# Substitutions in a minibinder against prefoldin subunit 4

The starting design is an 80-residue minibinder that lays two helices against prefoldin subunit 4 from Osteoglossocephalai. All structures and binding outcomes here come from computer models, not measurements.

Target: MAATMKGPVAVEDVNVTFEDQQKINKFARNTSRMTELKNEIEAKKKTLQNLQDASDDLMMFDDDSLLIPYQIGDVFISHTQEETQEMLEAAKETLEQEVKGLEDRVSAIQQLLGDLKVQLYAKFGNNINLEADES

Starting design: SSSSPSPSTIMIMPVIIPLIELLIRAIRRGRRLLEELEEELEDDPGDEEIKRKIRETRRYIKRFRRLIKALEESLEELAS

This is the structural model for those sequences.
Amino acid sequence: MAATMKGPVAVEDVNVTFEDQQKINKFARNTSRMTELKNEIEAKKKTLQNLQDASDDLMMFDDDSLLIPYQIGDVFISHTQEETQEMLEAAKETLEQEVKGLEDRVSAIQQLLGDLKVQLYAKFGNNINLEADES
Amino acid sequence: SSSSPSPSTIMIMPVIIPLIELLIRAIRRGRRLLEELEEELEDDPGDEEIKRKIRETRRYIKRFRRLIKALEESLEELAS
Repeated sequence: MAATMKGPVAVEDVNVTFEDQQKINKFARNTSRMTELKNEIEAKKKTLQNLQDASDDLMMFDDDSLLIPYQIGDVFISHTQEETQEMLEAAKETLEQEVKGLEDRVSAIQQLLGDLKVQLYAKFGNNINLEADES
Repeated sequence: SSSSPSPSTIMIMPVIIPLIELLIRAIRRGRRLLEELEEELEDDPGDEEIKRKIRETRRYIKRFRRLIKALEESLEELAS
């Protein structure tokens, strides 16, 4: 949990209202959501790299095989690869758009967490811990 | 969330299967090429150019096998 109250919550000088509890819960939920989005971004970027590596290596192999005297029987393989390349480019563009959207959402959550952090520290000071690193 | 296919999942899954098929075909082509190169090397065992081509073809086959595994793992992640 990325947000915790230190010591007694109902210290007489500071009251935790329902609205305060909602902000604390919102901070915790959005911290977890940001981590999930970052993990999704990494998985999608890995998939994109694997797709590109496969396409690049197939193309390099075809080019290198032209240095071998056995050439005529393999021409039609290039047509299937060309069709797959077109599909790959469309899928790559879709995946890149999704990664950008996820990155925008992470950025928006980071700003929201910053705003909540300012509000909660202003009210609770040393009575709340909003730092996520529980190592 | 992890339960709904995303637009990229719908677009990518149909690409992965043809890519794996192309890699499998490239491995078969590489094996046939190795058989021919090894026969040529028997006729001229000191030919360094034939030896180089054998090493390069073996490297491509190894890379293709690793890429097939990586693509299969990506497919499993997208389906989960």

On the binder's first helix, Met11, Ile12, Val15 and Leu19 cover a largely nonpolar target surface, and Arg29 pairs with target Asp62. On the second, Tyr60, Phe64 and Leu67 lie along the target helix from Asp53 to Phe61. Each new design is built from the best design so far and compared with it.

## Design 1: Pro14Lys/Arg29Pro/Glu36Asp/Lys53Glu

Q: Imagine a binder differing only by these four substitutions. How would its affinity compare?

A: Predicted affinity is lower, so the starting design stays. The pose shifts, and binder position 29 loses its packing on target Phe61 and its salt bridge to Asp62. Binder position 53 also leaves target Ile68. Proline can disrupt a helix, making Arg29Pro a suspect, though its effect is not isolated.

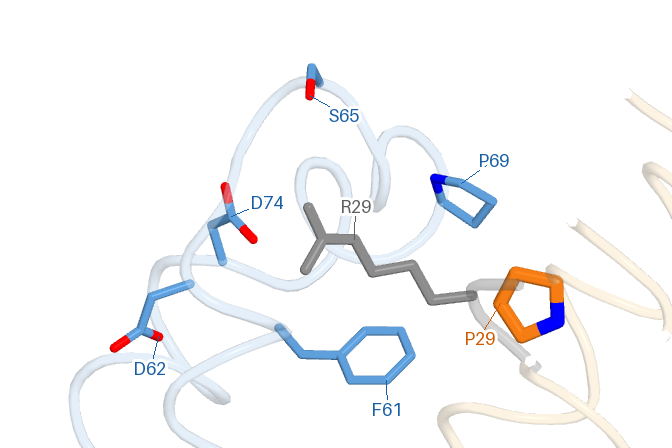
Arg29Pro near target Phe61, Asp62 and Asp74, with the old side chain gray, the new one orange and target residues blue. Each close-up shows one of several predicted models, with close polar atoms joined by dashes; the discussion ignores those that don't recur across predictions.

## Design 2: Leu67Asn

Q: What does Leu67Asn do to affinity?

A: It raises predicted affinity and is carried forward. The binder's leucine packs on target Asp53, Ala54 and Asp57. Asparagine keeps the Ala54 contact and hydrogen-bonds to Asp57, so a polar amide probably suits this acidic patch better. Binder Lys53 also gains packing on target Leu67 and Tyr70.

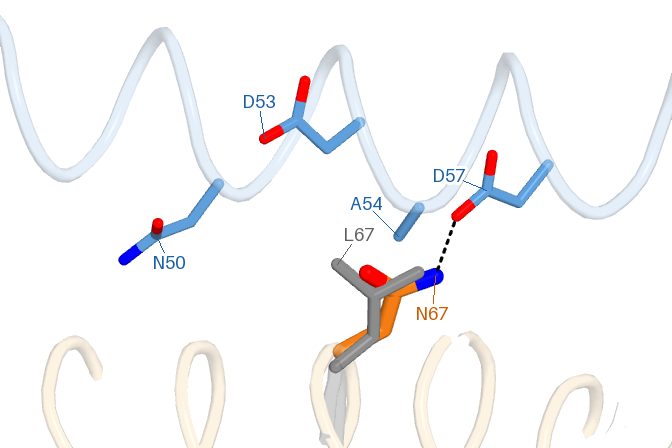
Leu67Asn with target Asn50, Asp53, Ala54 and Asp57.

## Design 3: Arg59Gly

Q: Does Arg59Gly leave binding intact?

A: Yes, predicted binding is essentially untouched, and design 2 stays. Neither arginine nor glycine at this binder position makes lasting contact with the target.

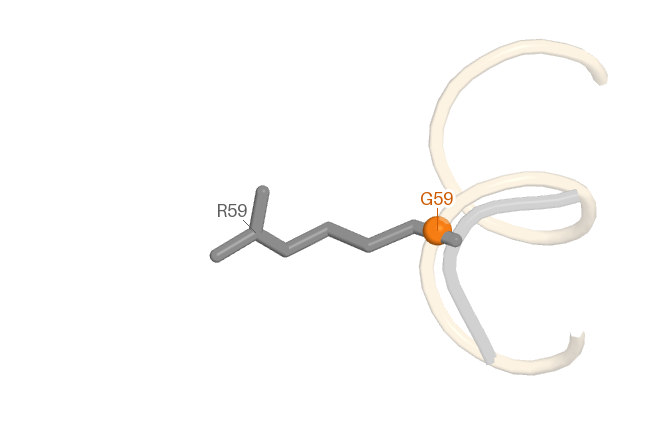
Arg59Gly, with no target residue near enough to draw.

## Design 4: Glu72Gln

Q: Would Glu72Gln help or hurt the interaction?

A: Neither, in the prediction, and it is not kept. Binder position 72 has no stable target contact before or after, so its charge seems to matter little.

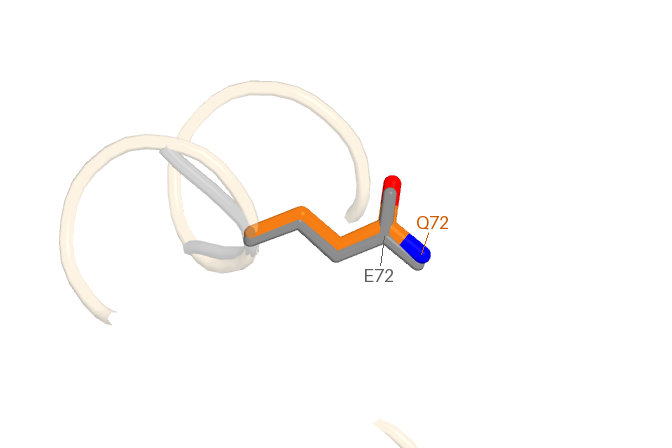
Glu72Gln, with no target residue close enough to show.

## Design 5: Ala70Gly

Q: Does Ala70Gly tighten or loosen the modelled complex?

A: Neither, and the binder keeps alanine. Glycine gives up the packing on target Asn50 but retains the backbone hydrogen bond to it, suggesting that the methyl group adds little.

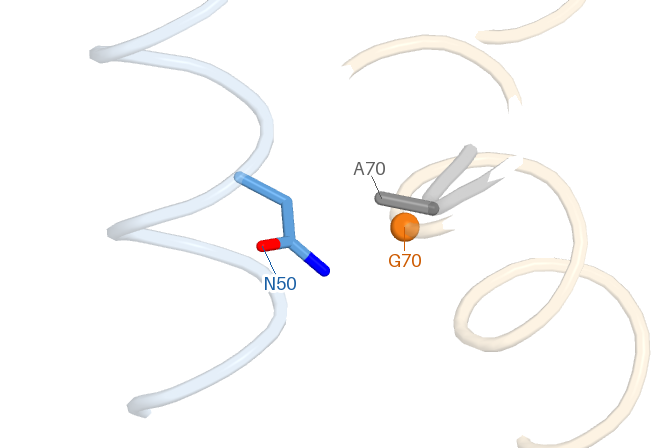
Ala70Gly beside target Asn50.

## Design 6: Pro7Ala

Q: Imagine changing only Pro7Ala. How would affinity compare?

A: Predicted affinity is comparable, so design 2 stays. At the start of the binder's first helix, packing on target Glu98 gives way to a backbone hydrogen bond with it, apparently an even trade.

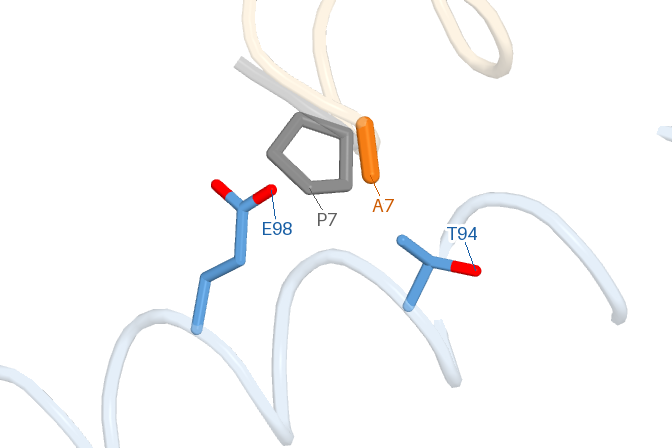
Pro7Ala with target Thr94 and Glu98.

## Design 7: Ala70Ile

Q: What does Ala70Ile do to affinity?

A: Predicted affinity holds steady, and the substitution is not kept. Isoleucine packs on target Asn50, while the hydrogen bonds to Asn50 from binder positions 70 and 74 disappear. With glycine also tolerated, position 70 appears fairly indifferent to size.

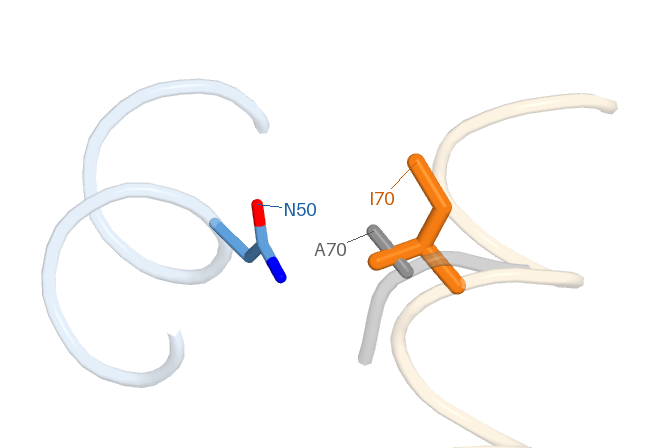
Ala70Ile beside target Asn50.

## Design 8: Leu23Glu/Tyr60Phe

Q: Does Leu23Glu/Tyr60Phe leave binding intact?

A: No, predicted binding is severely impaired, and the pair is dropped. The model finds no reliable placement. In design 2, binder Leu23 packs on target Leu58, and binder Tyr60 hydrogen-bonds to target Asp64 and the Met60 backbone. A charge against leucine or the missing hydroxyl could each be costly.

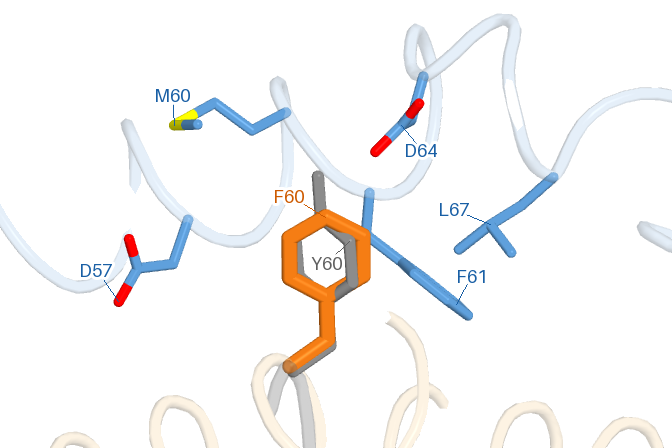
Tyr60Phe laid onto the earlier pose, with target Met60, Phe61 and Asp64.

## Design 9: Pro18Leu/Leu22Ile/Leu37Met/Glu77Met

Q: Would these four substitutions help or hurt?

A: Neither, by prediction, so design 2 stays. In a shifted pose, binder Leu18 adds target His79 and Met87 to its Thr84 contact, and binder position 22 moves from target Gln81 and Thr84 to Leu58. Binder Met77 packs on target Ala43, but binder Met37 loses target Tyr70. Gains and losses may cancel.

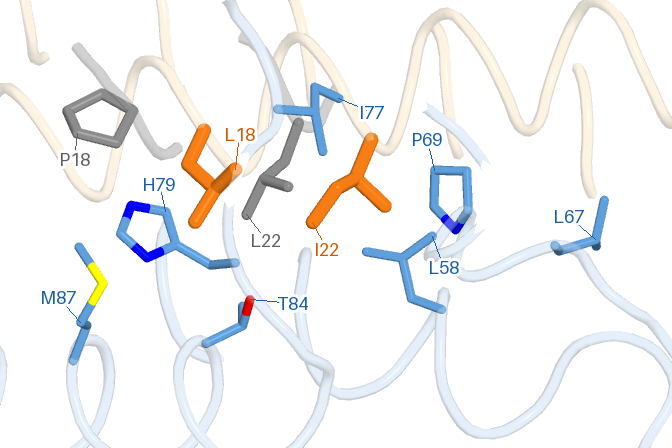
Leu22Ile and Pro18Leu with target Leu58, His79, Thr84 and Met87.

## Design 10: Ile12Gln/Pro14Ala/Arg63Gly/Phe64Ile

Q: Does this set tighten or loosen the modelled complex?

A: It loosens it greatly and is discarded. Binder Ile12 leaves target Thr47, Leu51 and Leu95, and binder positions 63 and 64 leave the patch around target Asp57. The binder settles elsewhere, with its Gln12 on target Thr31 and Met34. Weakening anchors on both helices plausibly explains the move.

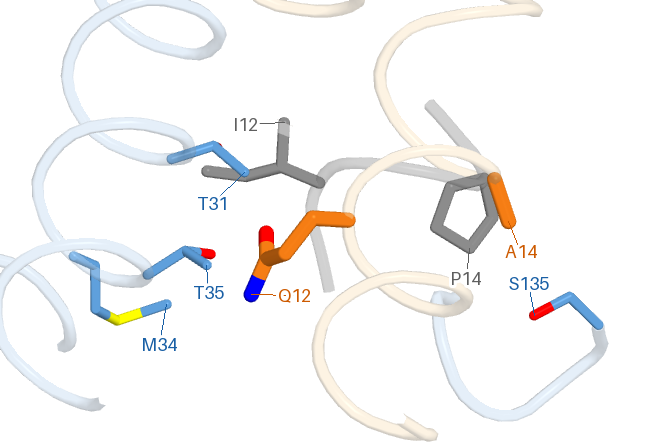
Ile12Gln and Pro14Ala, with the old binder laid onto the new pose, near target Thr31, Met34 and Thr35.

## Design 11: Phe64His/Leu71Ile

Q: Imagine changing only Phe64His/Leu71Ile. How would affinity compare?

A: Predicted affinity is far lower, with no dependable pose, so design 2 stays. There, binder Phe64 covers target Asp57, Leu58 and Phe61, and binder Leu71 rests on target Asn50 and Leu51. Histidine is smaller and more polar, and isoleucine branches nearer the backbone. Either could spoil the fit.

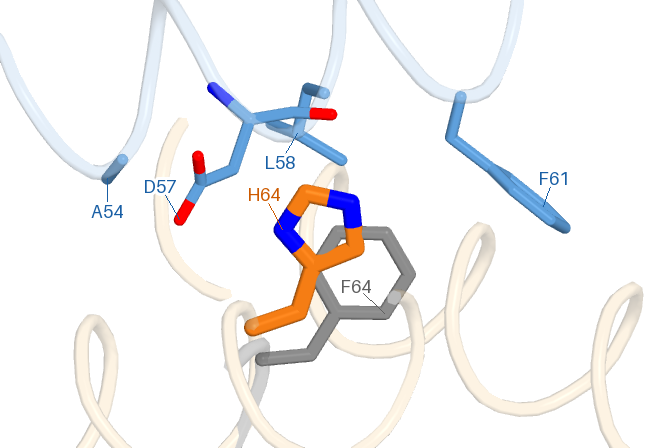
Phe64His laid onto the earlier pose, with target Asp57, Leu58 and Phe61.

## Design 12: Leu33Ile/Arg59Gly

Q: What does Leu33Ile/Arg59Gly do to affinity?

A: It raises predicted affinity, and both substitutions are carried forward. Binder position 33 keeps target Tyr70 and trades target Leu67 for Phe61 and Gln71. Binder Arg29 also gains a hydrogen bond to target Gln71. Since Arg59Gly alone is neutral, the likely cause is isoleucine's fit against the two aromatic rings.

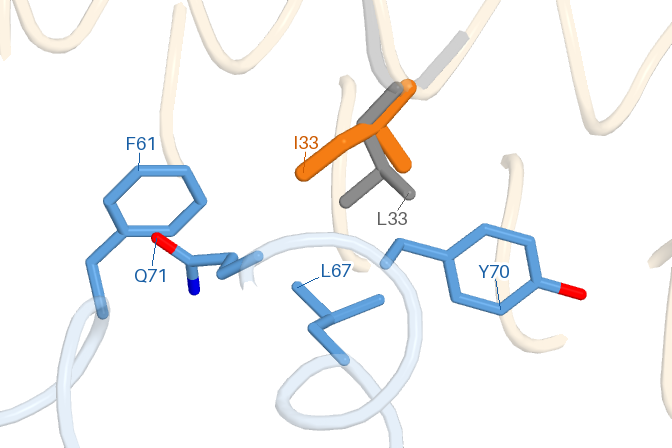
Leu33Ile with target Phe61, Leu67, Tyr70 and Gln71.

## Design 13: Ala26Asp/Leu71Ile

Q: Does Ala26Asp/Leu71Ile leave binding intact?

A: No, predicted binding suffers badly, and design 12 stays. No convincing pose emerges. Binder Ala26 sits against target Phe61, probably a poor place for a charge. Leu71Ile again alters the residue facing target Asn50 and Leu51, but neither substitution is tested alone.

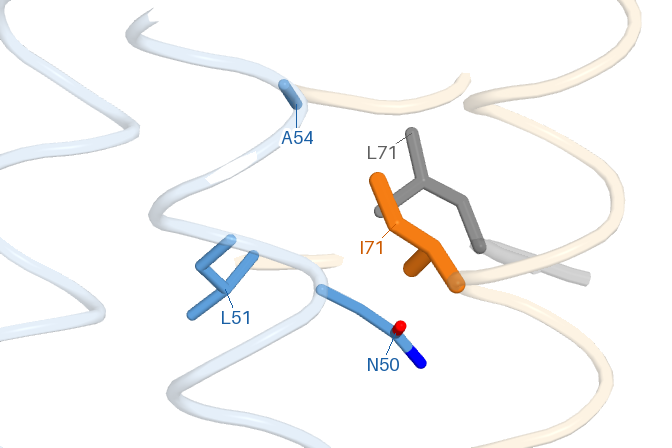
Leu71Ile with target Asn50, Leu51 and Ala54.

## Design 14: Arg32Phe/Arg52Ile/Arg63His/Phe64Tyr

Q: Would these substitutions help or hurt?

A: They are predicted to hurt greatly and are dropped. As the pose shifts, binder position 32 loses its salt bridge to target Asp74, position 52 leaves target Leu66, and His63 only grazes target Asp57. Binder Tyr64 keeps target Asp57 and Phe61 but loses Leu58. Removing three arginines near an acidic surface may compound that lost packing.

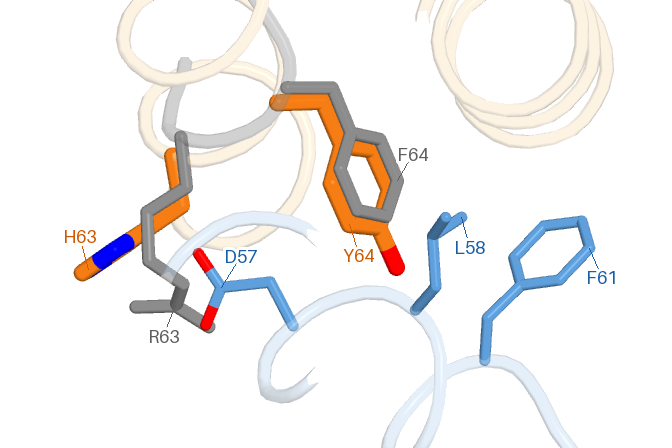
Phe64Tyr and Arg63His with target Asp57, Leu58 and Phe61.

## Design 15: Ser2Asn/Pro14Ala/Pro18Ile/Glu56Lys

Q: Does this set tighten or loosen the modelled complex?

A: It tightens it, and all four are carried forward. Binder Glu56 sits near the like charge of target Asp64, whereas lysine forms a salt bridge with it. Binder Ile18 packs on target Met87, while Asn2 and Ala14 make no lasting contact. The charge reversal is an appealing explanation, but replacing two helical prolines may also contribute.

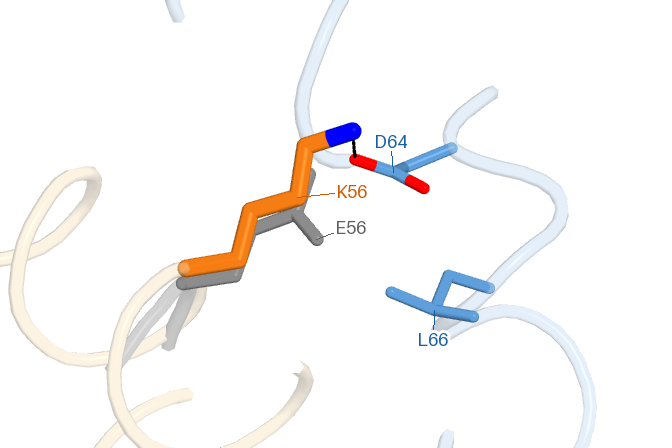
Glu56Lys with target Asp64 and Leu66.

## Design 16: Glu36Asp/Glu49Lys/Phe64Ala/Leu71Lys

Q: Imagine making these four substitutions. How would affinity compare?

A: Predicted affinity is far lower, with no trustworthy pose, so design 15 stays. Phe64Ala removes the ring covering target Leu58 and Phe61, and Leu71Lys introduces a charge where the binder meets target Leu51. Both are plausible causes, though Glu36Asp also shortens a side chain that rests on target Tyr70.

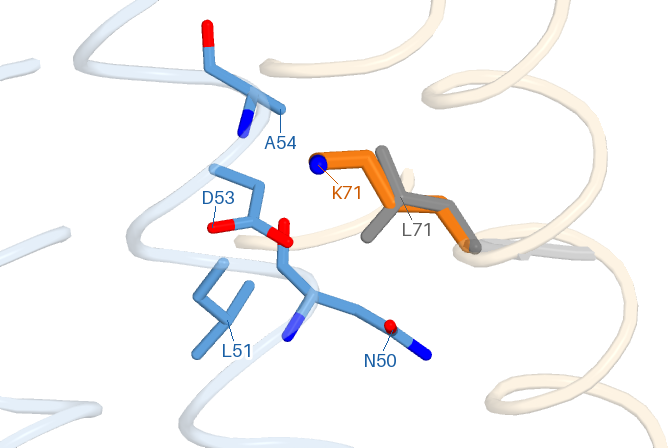
Leu71Lys laid onto the earlier pose, with target Asn50, Leu51, Asp53 and Ala54.

## The final design

Design 15 is the best overall, carrying Ser2Asn/Pro14Ala/Pro18Ile/Leu33Ile/Glu56Lys/Arg59Gly/Leu67Asn. Its predicted binding is far better than the starting design's, and the model is confident in the interface.

Final design: SNSSPSPSTIMIMAVIIILIELLIRAIRRGRRILEELEEELEDDPGDEEIKRKIRKTRGYIKRFRRNIKALEESLEELAS

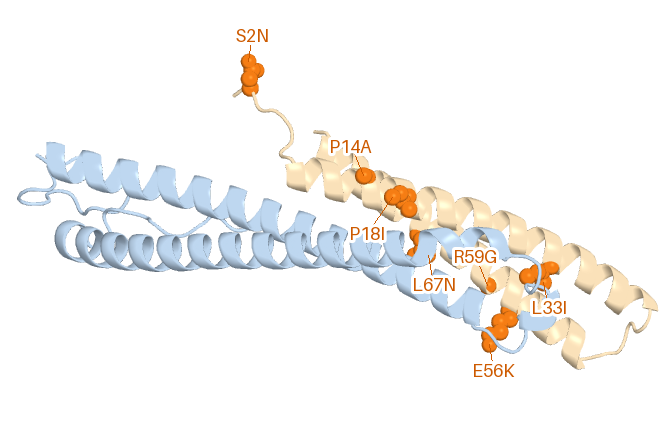
The whole final complex, with the target pale blue, the binder pale orange and side chains that differ from the start as orange spheres.

## What this target wants

The predictions favor a nonpolar core. Binder Ile12, Val15, Ile18 and Leu19 cover target Leu51, Met87, Leu88, Ala91 and Leu95. Binder Leu23, Ala26, Ile33 and Phe64 gather around target Leu58 and Phe61, and binder Leu71 meets target Leu51.

At the acidic edge, they favor positive charges and hydrogen-bond donors. Binder Arg29 pairs with target Asp62 and Asp74, binder Arg63 with target Asp57, and binder Lys56 and Tyr60 with target Asp64. Asparagine is preferred to leucine at binder position 67, although its hydrogen bond to target Asp57 is not seen in the final model. Binder positions 7, 59, 70 and 72 tolerate the substitutions tried.

The predictions argue against polar or charged residues at binder positions 12, 23 and 26, proline at 29, and removing the Tyr60 hydroxyl or the interface arginines. Every design that replaces binder Phe64 or Leu71 fares far worse. All these warnings come from combined substitutions, so the share due to each remains uncertain.